# Designing an antibody Fv against ribosomal protein bS20

The target is bacterial small ribosomal subunit protein bS20.

Target sequence (residues written without a prefix): MANHKSALKRAKQNTIKQMRNRSYKTRLRNMVKKVNQAVEAQSVDEAKTILVETQSIIDKCASKGVIHKNTASRKISRLAKKVEALAG

Starting Fv (H: heavy, L: light, each numbered sequentially): VH: EVQLLESGPELVRLGASVKVSCKASGYTSPHPTIYWVKQSHGKSLEWIGYISTSLGMASYNQKFKGKATLTVDKSSSTAFMHLNSLTSEDSAVYYCARANFDYDTGTVEIYWGQGTSVTVSS VL: DIVMTQAAPSVPVTPGESVSISCRSSKSLVNKKGRNFLYWFLQRPGQSPQLLIYRASNRDSGVPDRFSGSGSGTAFTLRISKVEAEDVGVYYCMQNLQSPWTFGGGTKLDVK

All structures and outcomes here come from computational prediction, not from experiment.

## Variant 1: H:M57W/L:S99T

In the prediction, H:M57W/L:S99T appears to compromise binding relative to the starting design, which remains the current lead. H:M57 in CDR-H2 rests against K34 and hydrogen-bonds to Q37 through its backbone, while L:S99 in CDR-L3 bonds to D45. The variant has no reliable pose. Tryptophan may be too bulky here, but neither mutation is tested alone.

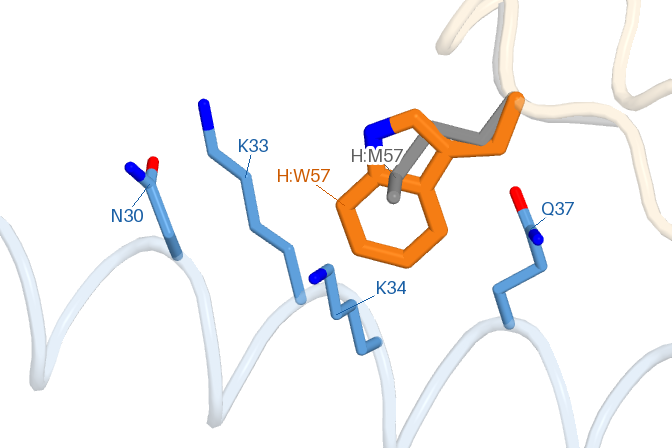
H:M57W overlaid on the lead's pose, with the old side chain gray, the new one orange, and target residues N30, K33, K34 and Q37 blue. In every panel, a dashed line is a polar contact in that particular model; only those that persist from model to model count as bonds in the text.

## Variant 2: H:Y103E/L:S99V

With H:Y103E/L:S99V, predicted binding is on par with the current lead, which stays. In CDR-H3, glutamate gives up the tyrosine's contact with A85. L:V99 keeps the backbone bond to D45 and trades the hydroxyl bond for packing against D45 and E46, while L:N96 gains a bond to the Q42 backbone. Gains and losses may cancel.

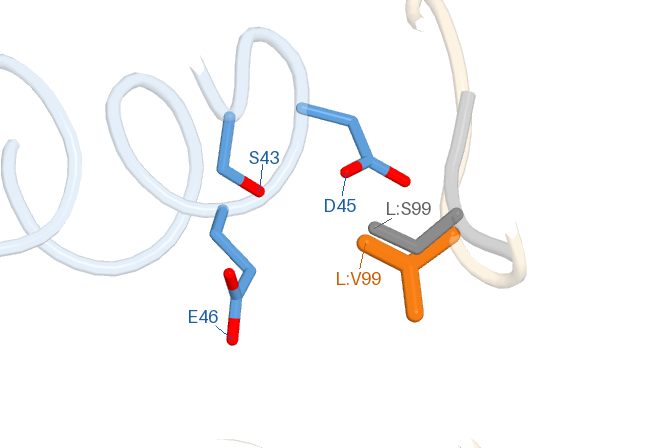
L:S99V beside target S43, D45 and E46.

## Variant 3: H:S59T/L:N96D

One would expect H:S59T/L:N96D to bind more weakly than the current lead. H:S59 in CDR-H2 hydrogen-bonds to E46, and L:N96 in CDR-L3 grazes Q42 and V44. The new contacts are uncertain. An added methyl could disturb the E46 bond, or aspartate could be unwelcome near an already acidic surface.

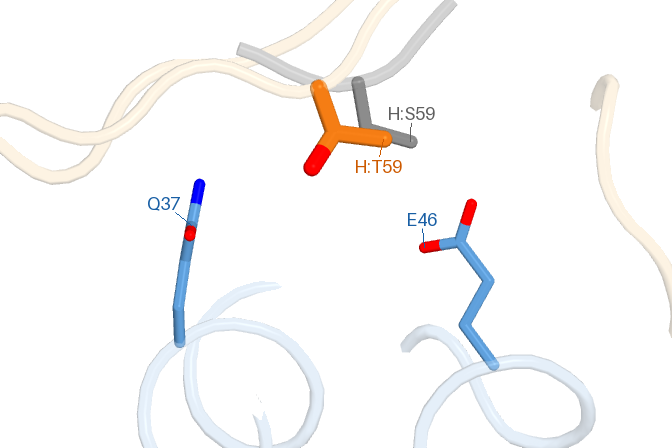
H:S59T with target Q37 and E46.

## Variant 4: H:Y50Q/H:M57K

Introduced into CDR-H2, H:Y50Q/H:M57K is a predicted setback for binding. H:Y50 lies against Q37, A41 and S43 and hydrogen-bonds to E46. No dependable pose emerges, but glutamine probably cannot replace the ring's broad surface, and lysine would put a positive charge where H:M57 meets the target's K34.

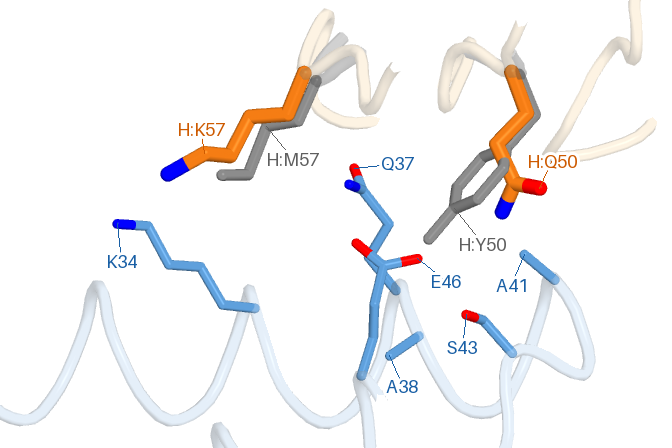
H:Y50Q/H:M57K overlaid on the lead's pose near target K34, Q37, A41 and E46.

## Variant 5: H:S52E/H:S54L

Variant H:S52E/H:S54L is modelled as a compromised binder. Both CDR-H2 serines face E40: H:S52 hydrogen-bonds to it and H:S54 just reaches it. The variant cannot be placed with confidence. Replacing a hydroxyl with a carboxylate next to E40 suggests charge repulsion, although the larger leucine could also contribute.

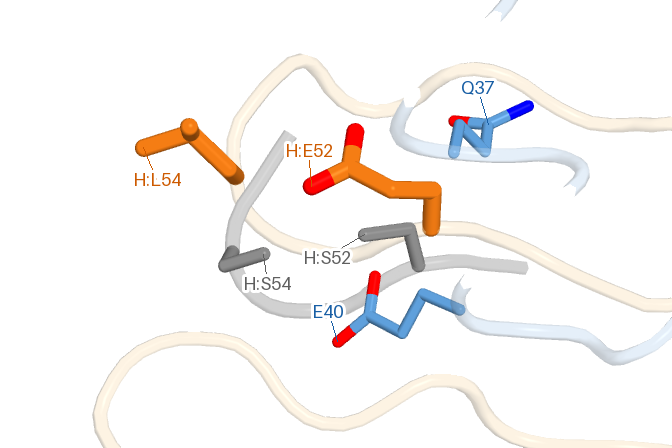
H:S52E/H:S54L overlaid on the lead's pose near target Q37 and E40.

## Variant 6: H:Y50R/L:F37V

Against the target, H:Y50R/L:F37V makes for a worse predicted binder. Two rings disappear: H:Y50 over A41, and L:F37 of CDR-L1 against V44 and A87. Arginine could in principle pair with E46, but no trustworthy pose supports that. Lost aromatic packing is a plausible cost on either chain.

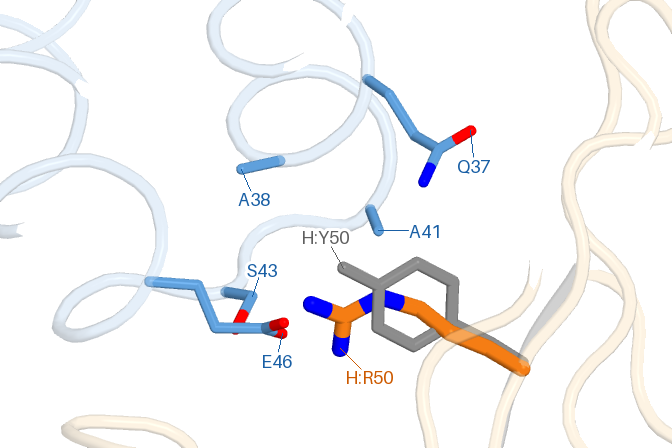
H:Y50R overlaid on the lead's pose near target Q37, A41, S43 and E46.

## Variant 7: H:Y50K/L:L97F

In the prediction, H:Y50K/L:L97F appears to weaken binding. L:L97 in CDR-L3 only brushes V44 and D45, and the variant's geometry is unresolved. Glutamine, arginine and lysine at H:50 have now all accompanied losses. This suggests that flexible polar chains substitute poorly for tyrosine, though each comes with a second mutation.

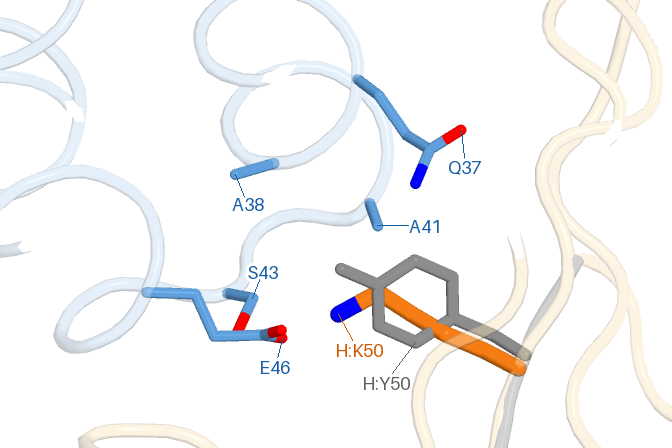
H:Y50K overlaid on the lead's pose near target Q37, A41, S43 and E46.

## Variant 8: H:P32S/L:R35I

With H:P32S/L:R35I, the Fv is predicted to bind better, and it becomes the current lead. In CDR-L1, isoleucine gives up arginine's bonds to the A85 and L86 backbones and merely skims A87 and G88. Neither residue at H:32 in CDR-H1 holds a target contact, but neighbouring H:H31 takes over from H:S52 in bonding to E40. L:N96 also gains a bond to the Q42 backbone. Removing proline may let CDR-H1 adjust, but the credit cannot be divided.

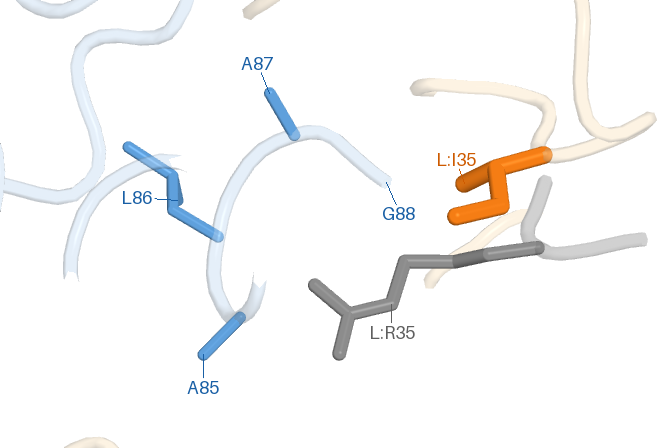
L:R35I beside target A85, L86, A87 and G88.

## Variant 9: H:A99I/H:Y103F

One would expect H:A99I/H:Y103F to bind far more weakly than the current lead. In CDR-H3, H:A99 has no stable target contact, and H:Y103 only grazes V39, E40 and K82. These contacts do not explain so large a loss, and the variant lacks a reliable pose. Perhaps isoleucine crowds the base of the loop.

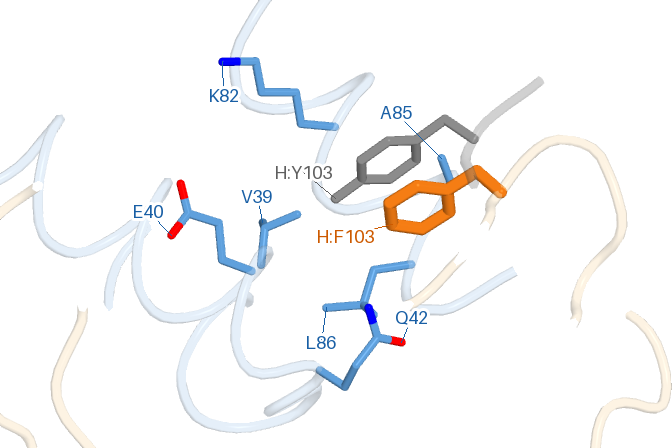
H:Y103F with target V39, E40, K82 and A85.

## Variant 10: H:F101P/L:F37G/L:N96Y

Introduced together, H:F101P/L:F37G/L:N96Y is a large setback for predicted binding. In the lead, H:F101 of CDR-H3 leans on Q42, L:F37 covers V44, and L:N96 bonds to the Q42 backbone. The new arrangement is uncertain. Removing two rings and enlarging a small hydrogen-bonding residue could each spoil the fit to this target loop.

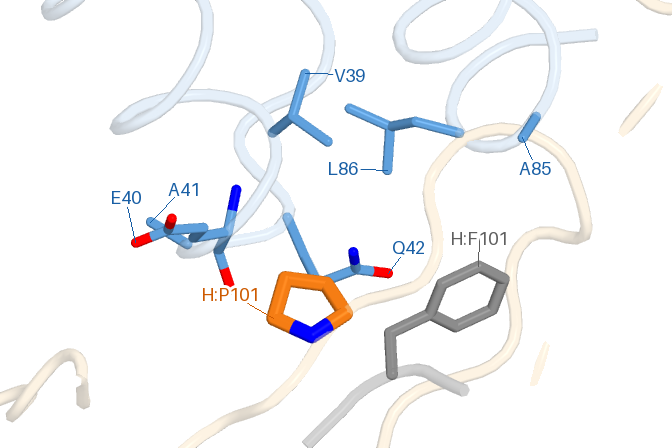
H:F101P overlaid on the lead's pose near target V39, E40, Q42 and A85.

## Variant 11: H:A99S/L:W101F

Variant H:A99S/L:W101F is modelled as a greatly improved binder and becomes the current lead. Where alanine held no contact, H:S99 hydrogen-bonds to Q42 and the E40 backbone. In CDR-L3, the smaller L:F101 keeps tryptophan's contact with S43 but releases Q42.

Nearby, H:T33 gains a bond to E40, the H:N100 backbone bonds to Q42, and H:F101 settles against V39. Packing is lost between H:H31 and E40, H:Y50 and S43, and H:L55 and N36. A small hydroxyl and a trimmed ring may together seat Q42 better, though neither mutation is isolated.

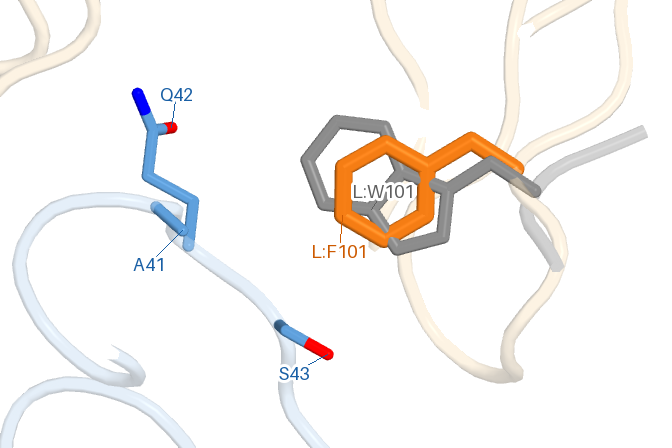
L:W101F beside target A41, Q42 and S43.

## Variant 12: H:N100L/L:K33R/L:Q98V

Against the target, H:N100L/L:K33R/L:Q98V makes for a worse predicted binder. Leucine in CDR-H3 loses the backbone bonds of H:N100 to E40 and Q42, and L:Y39 stops packing against Q42. In CDR-L1, L:R33 preserves the E84 salt bridge and G88 contact, while L:98 in CDR-L3 still just reaches D45. The visible losses centre on Q42, but they do not establish which mutation is responsible.

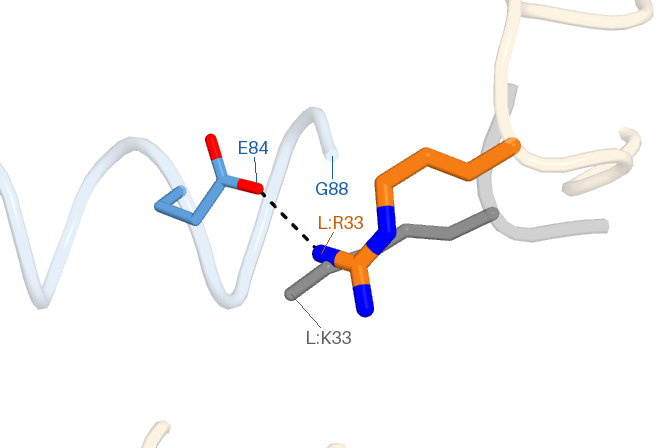
L:K33R with target E84 and G88.

## Variant 13: H:H31N/H:T33A/L:N58T

In the prediction, H:H31N/H:T33A/L:N58T appears to boost binding, and all three mutations enter the current lead. In CDR-H1, H:N31 lies against E40, which histidine only brushed. H:A33 keeps the A41 contact but lets go of E40, which gains a hydrogen bond from H:N100. L:58 in CDR-L2 has no lasting target contact before or after. The benefit may come from rearranging the partners of E40.

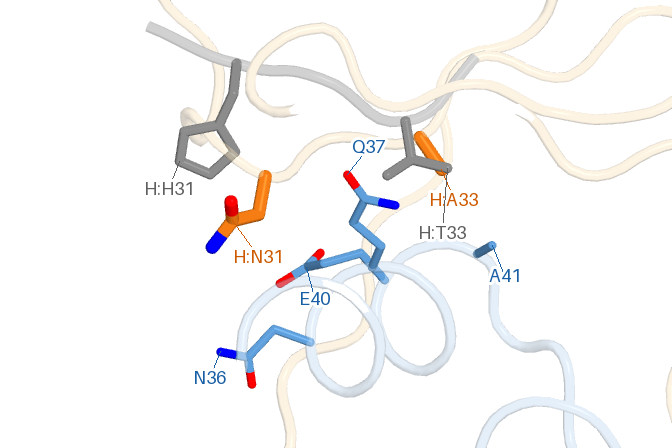
H:H31N/H:T33A beside target N36, Q37, E40 and A41.

## Variant 14: H:I110L/L:S99T

With H:I110L/L:S99T, computed binding is level with the current lead, so neither mutation is kept. H:110 in CDR-H3 loses a marginal Q42 contact. Threonine forfeits the bonds of L:S99 to S43, D45 and E46, and H:N100 releases E40. Possible compensation comes from H:S52 bonding to E40, the H:E109 backbone bonding to Q42, and H:M57 meeting target K33.

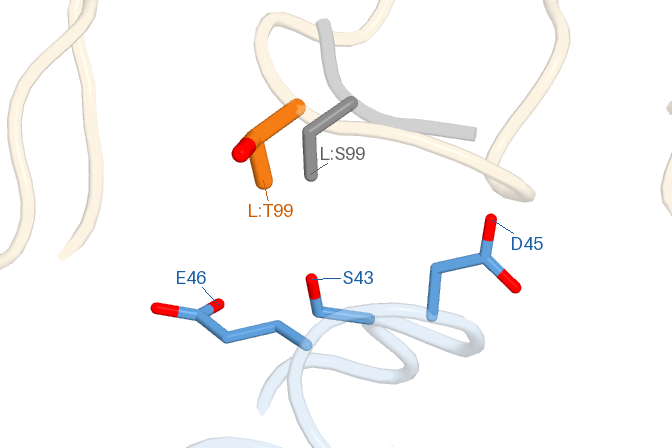
L:S99T with target S43, D45 and E46.

## Variant 15: H:S29F/H:N100R/L:S99T

One would expect H:S29F/H:N100R/L:S99T to bind about as tightly as the current lead, which stays. H:29 in CDR-H1 remains out of steady contact. H:R100 keeps the backbone bond to Q42 but loses the bond to E40. L:T99 again drops serine's bonds, while L:L97 gains packing against D45. Evidently, some modelled hydrogen bonds can go at little net cost.

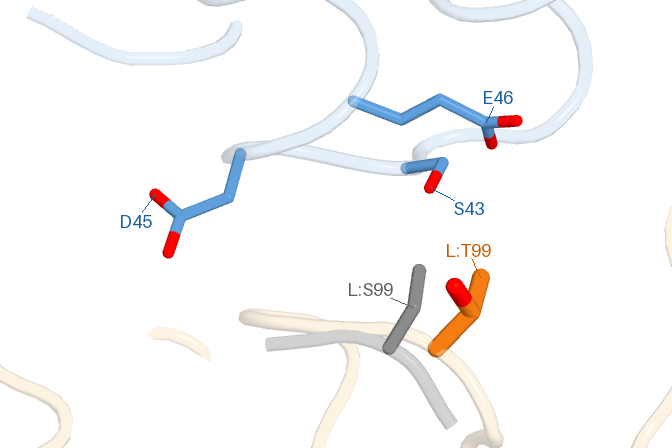
L:S99T near target S43, D45 and E46.

## Variant 16: H:M57L/H:N100R

Introduced into the current lead, H:M57L/H:N100R is neutral for predicted binding and is not retained. Leucine, similar to methionine in size and hydrophobicity, preserves the K34 contact. H:R100 now only skims E40 and Q42, and H:L55 loses its packing against Q37. The contacts do not explain why these losses are tolerated.

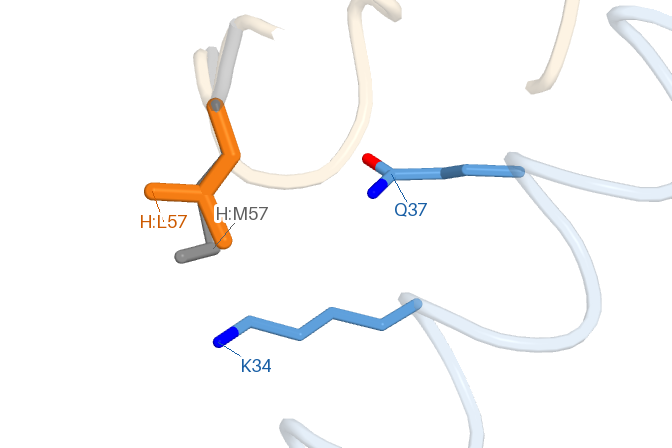
H:M57L beside target K34 and Q37.

## Variant 17: H:S29W/H:F101G/L:I35L

Variant H:S29W/H:F101G/L:I35L is modelled as a severely compromised binder. H:S29 and L:I35 have little or no target contact, whereas H:F101 nestles against V39, A85 and L86 and bonds to E40 through its backbone. No credible pose results. Glycine is the likeliest cause, since it would uncover this hydrophobic patch and loosen CDR-H3, but it is not tested alone.

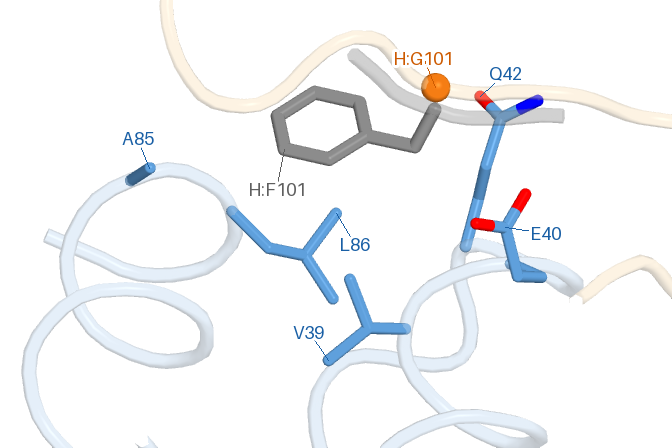
H:F101G overlaid on the lead's pose near target V39, E40, A85 and L86.

## Variant 18: H:L55S/L:N31S/L:S99T

Against the target, H:L55S/L:N31S/L:S99T leaves predicted binding about unchanged, and the current lead stands. In CDR-H2, serine swaps packing against target K33 and Q37 for a hydrogen bond to Q37. In CDR-L1, L:S31 loses the bond to the A87 backbone. The L:S99 bonds go too, as does that between H:N100 and E40. The Q37 bond and new packing of L:L97 against D45 may offset this.

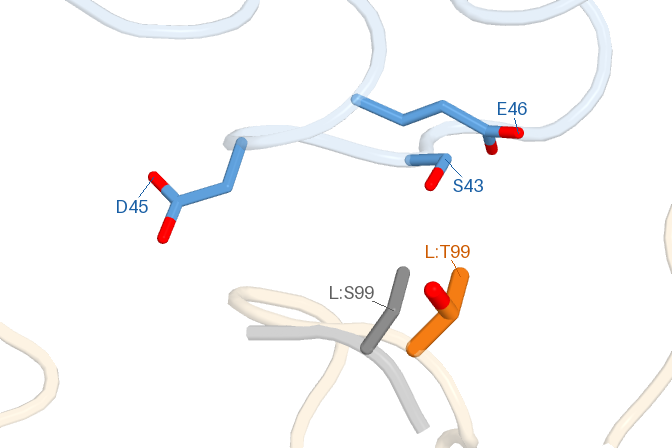
L:S99T alongside target S43, D45 and E46.

## The final design

The best design is variant 13, predicted to bind far better than the start and modelled with a confident interface. It carries H:H31N/H:P32S/H:T33A/H:A99S/L:R35I/L:N58T/L:W101F, accumulated from variants 8, 11 and 13.

Final sequence: VH: EVQLLESGPELVRLGASVKVSCKASGYTSPNSAIYWVKQSHGKSLEWIGYISTSLGMASYNQKFKGKATLTVDKSSSTAFMHLNSLTSEDSAVYYCARSNFDYDTGTVEIYWGQGTSVTVSS VL: DIVMTQAAPSVPVTPGESVSISCRSSKSLVNKKGINFLYWFLQRPGQSPQLLIYRASTRDSGVPDRFSGSGSGTAFTLRISKVEAEDVGVYYCMQNLQSPFTFGGGTKLDVK

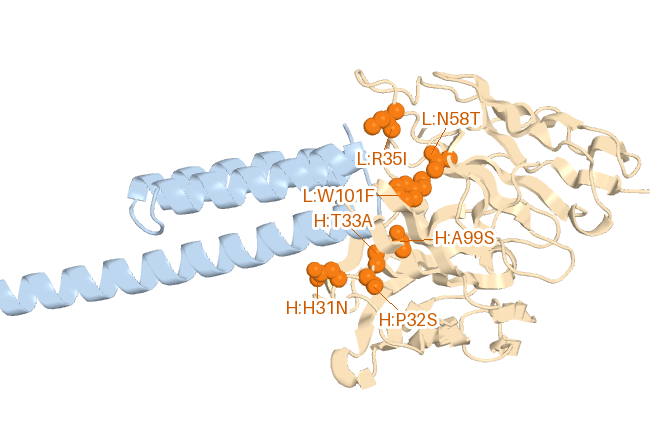
The final complex, with the target pale blue, the binder pale orange, and side chains that differ from the start as orange spheres.

## What this target wants from a binder

The predictions favor a binder that surrounds the target from E40 to E46 and also reaches its C-terminal end. Because every variant combines mutations, preferences at single positions are inferences.

Aromatic side chains appear to carry the packing: H:Y35 and H:Y50 on A41, H:F101 on V39, A85 and L86, and L:F37 on V44 and A87. Around Q42, the predictions favor compact hydrogen-bonding residues, H:S99 and L:N96, with phenylalanine at L:101. H:N31 and H:A33 suit E40 and A41. H:Y50 and H:S59 offer hydroxyls to E46, and a positive side chain at L:33 pairs with E84.

H:L55, L:N31 and L:S99 tolerate some change, as do H:M57 to leucine and H:N100 to arginine. The predictions argue against stripping the rings from H:50, H:101 or L:37, adding bulk at H:99 or L:96, and placing carboxylates at H:52 or L:96, close to the target's acidic stretch.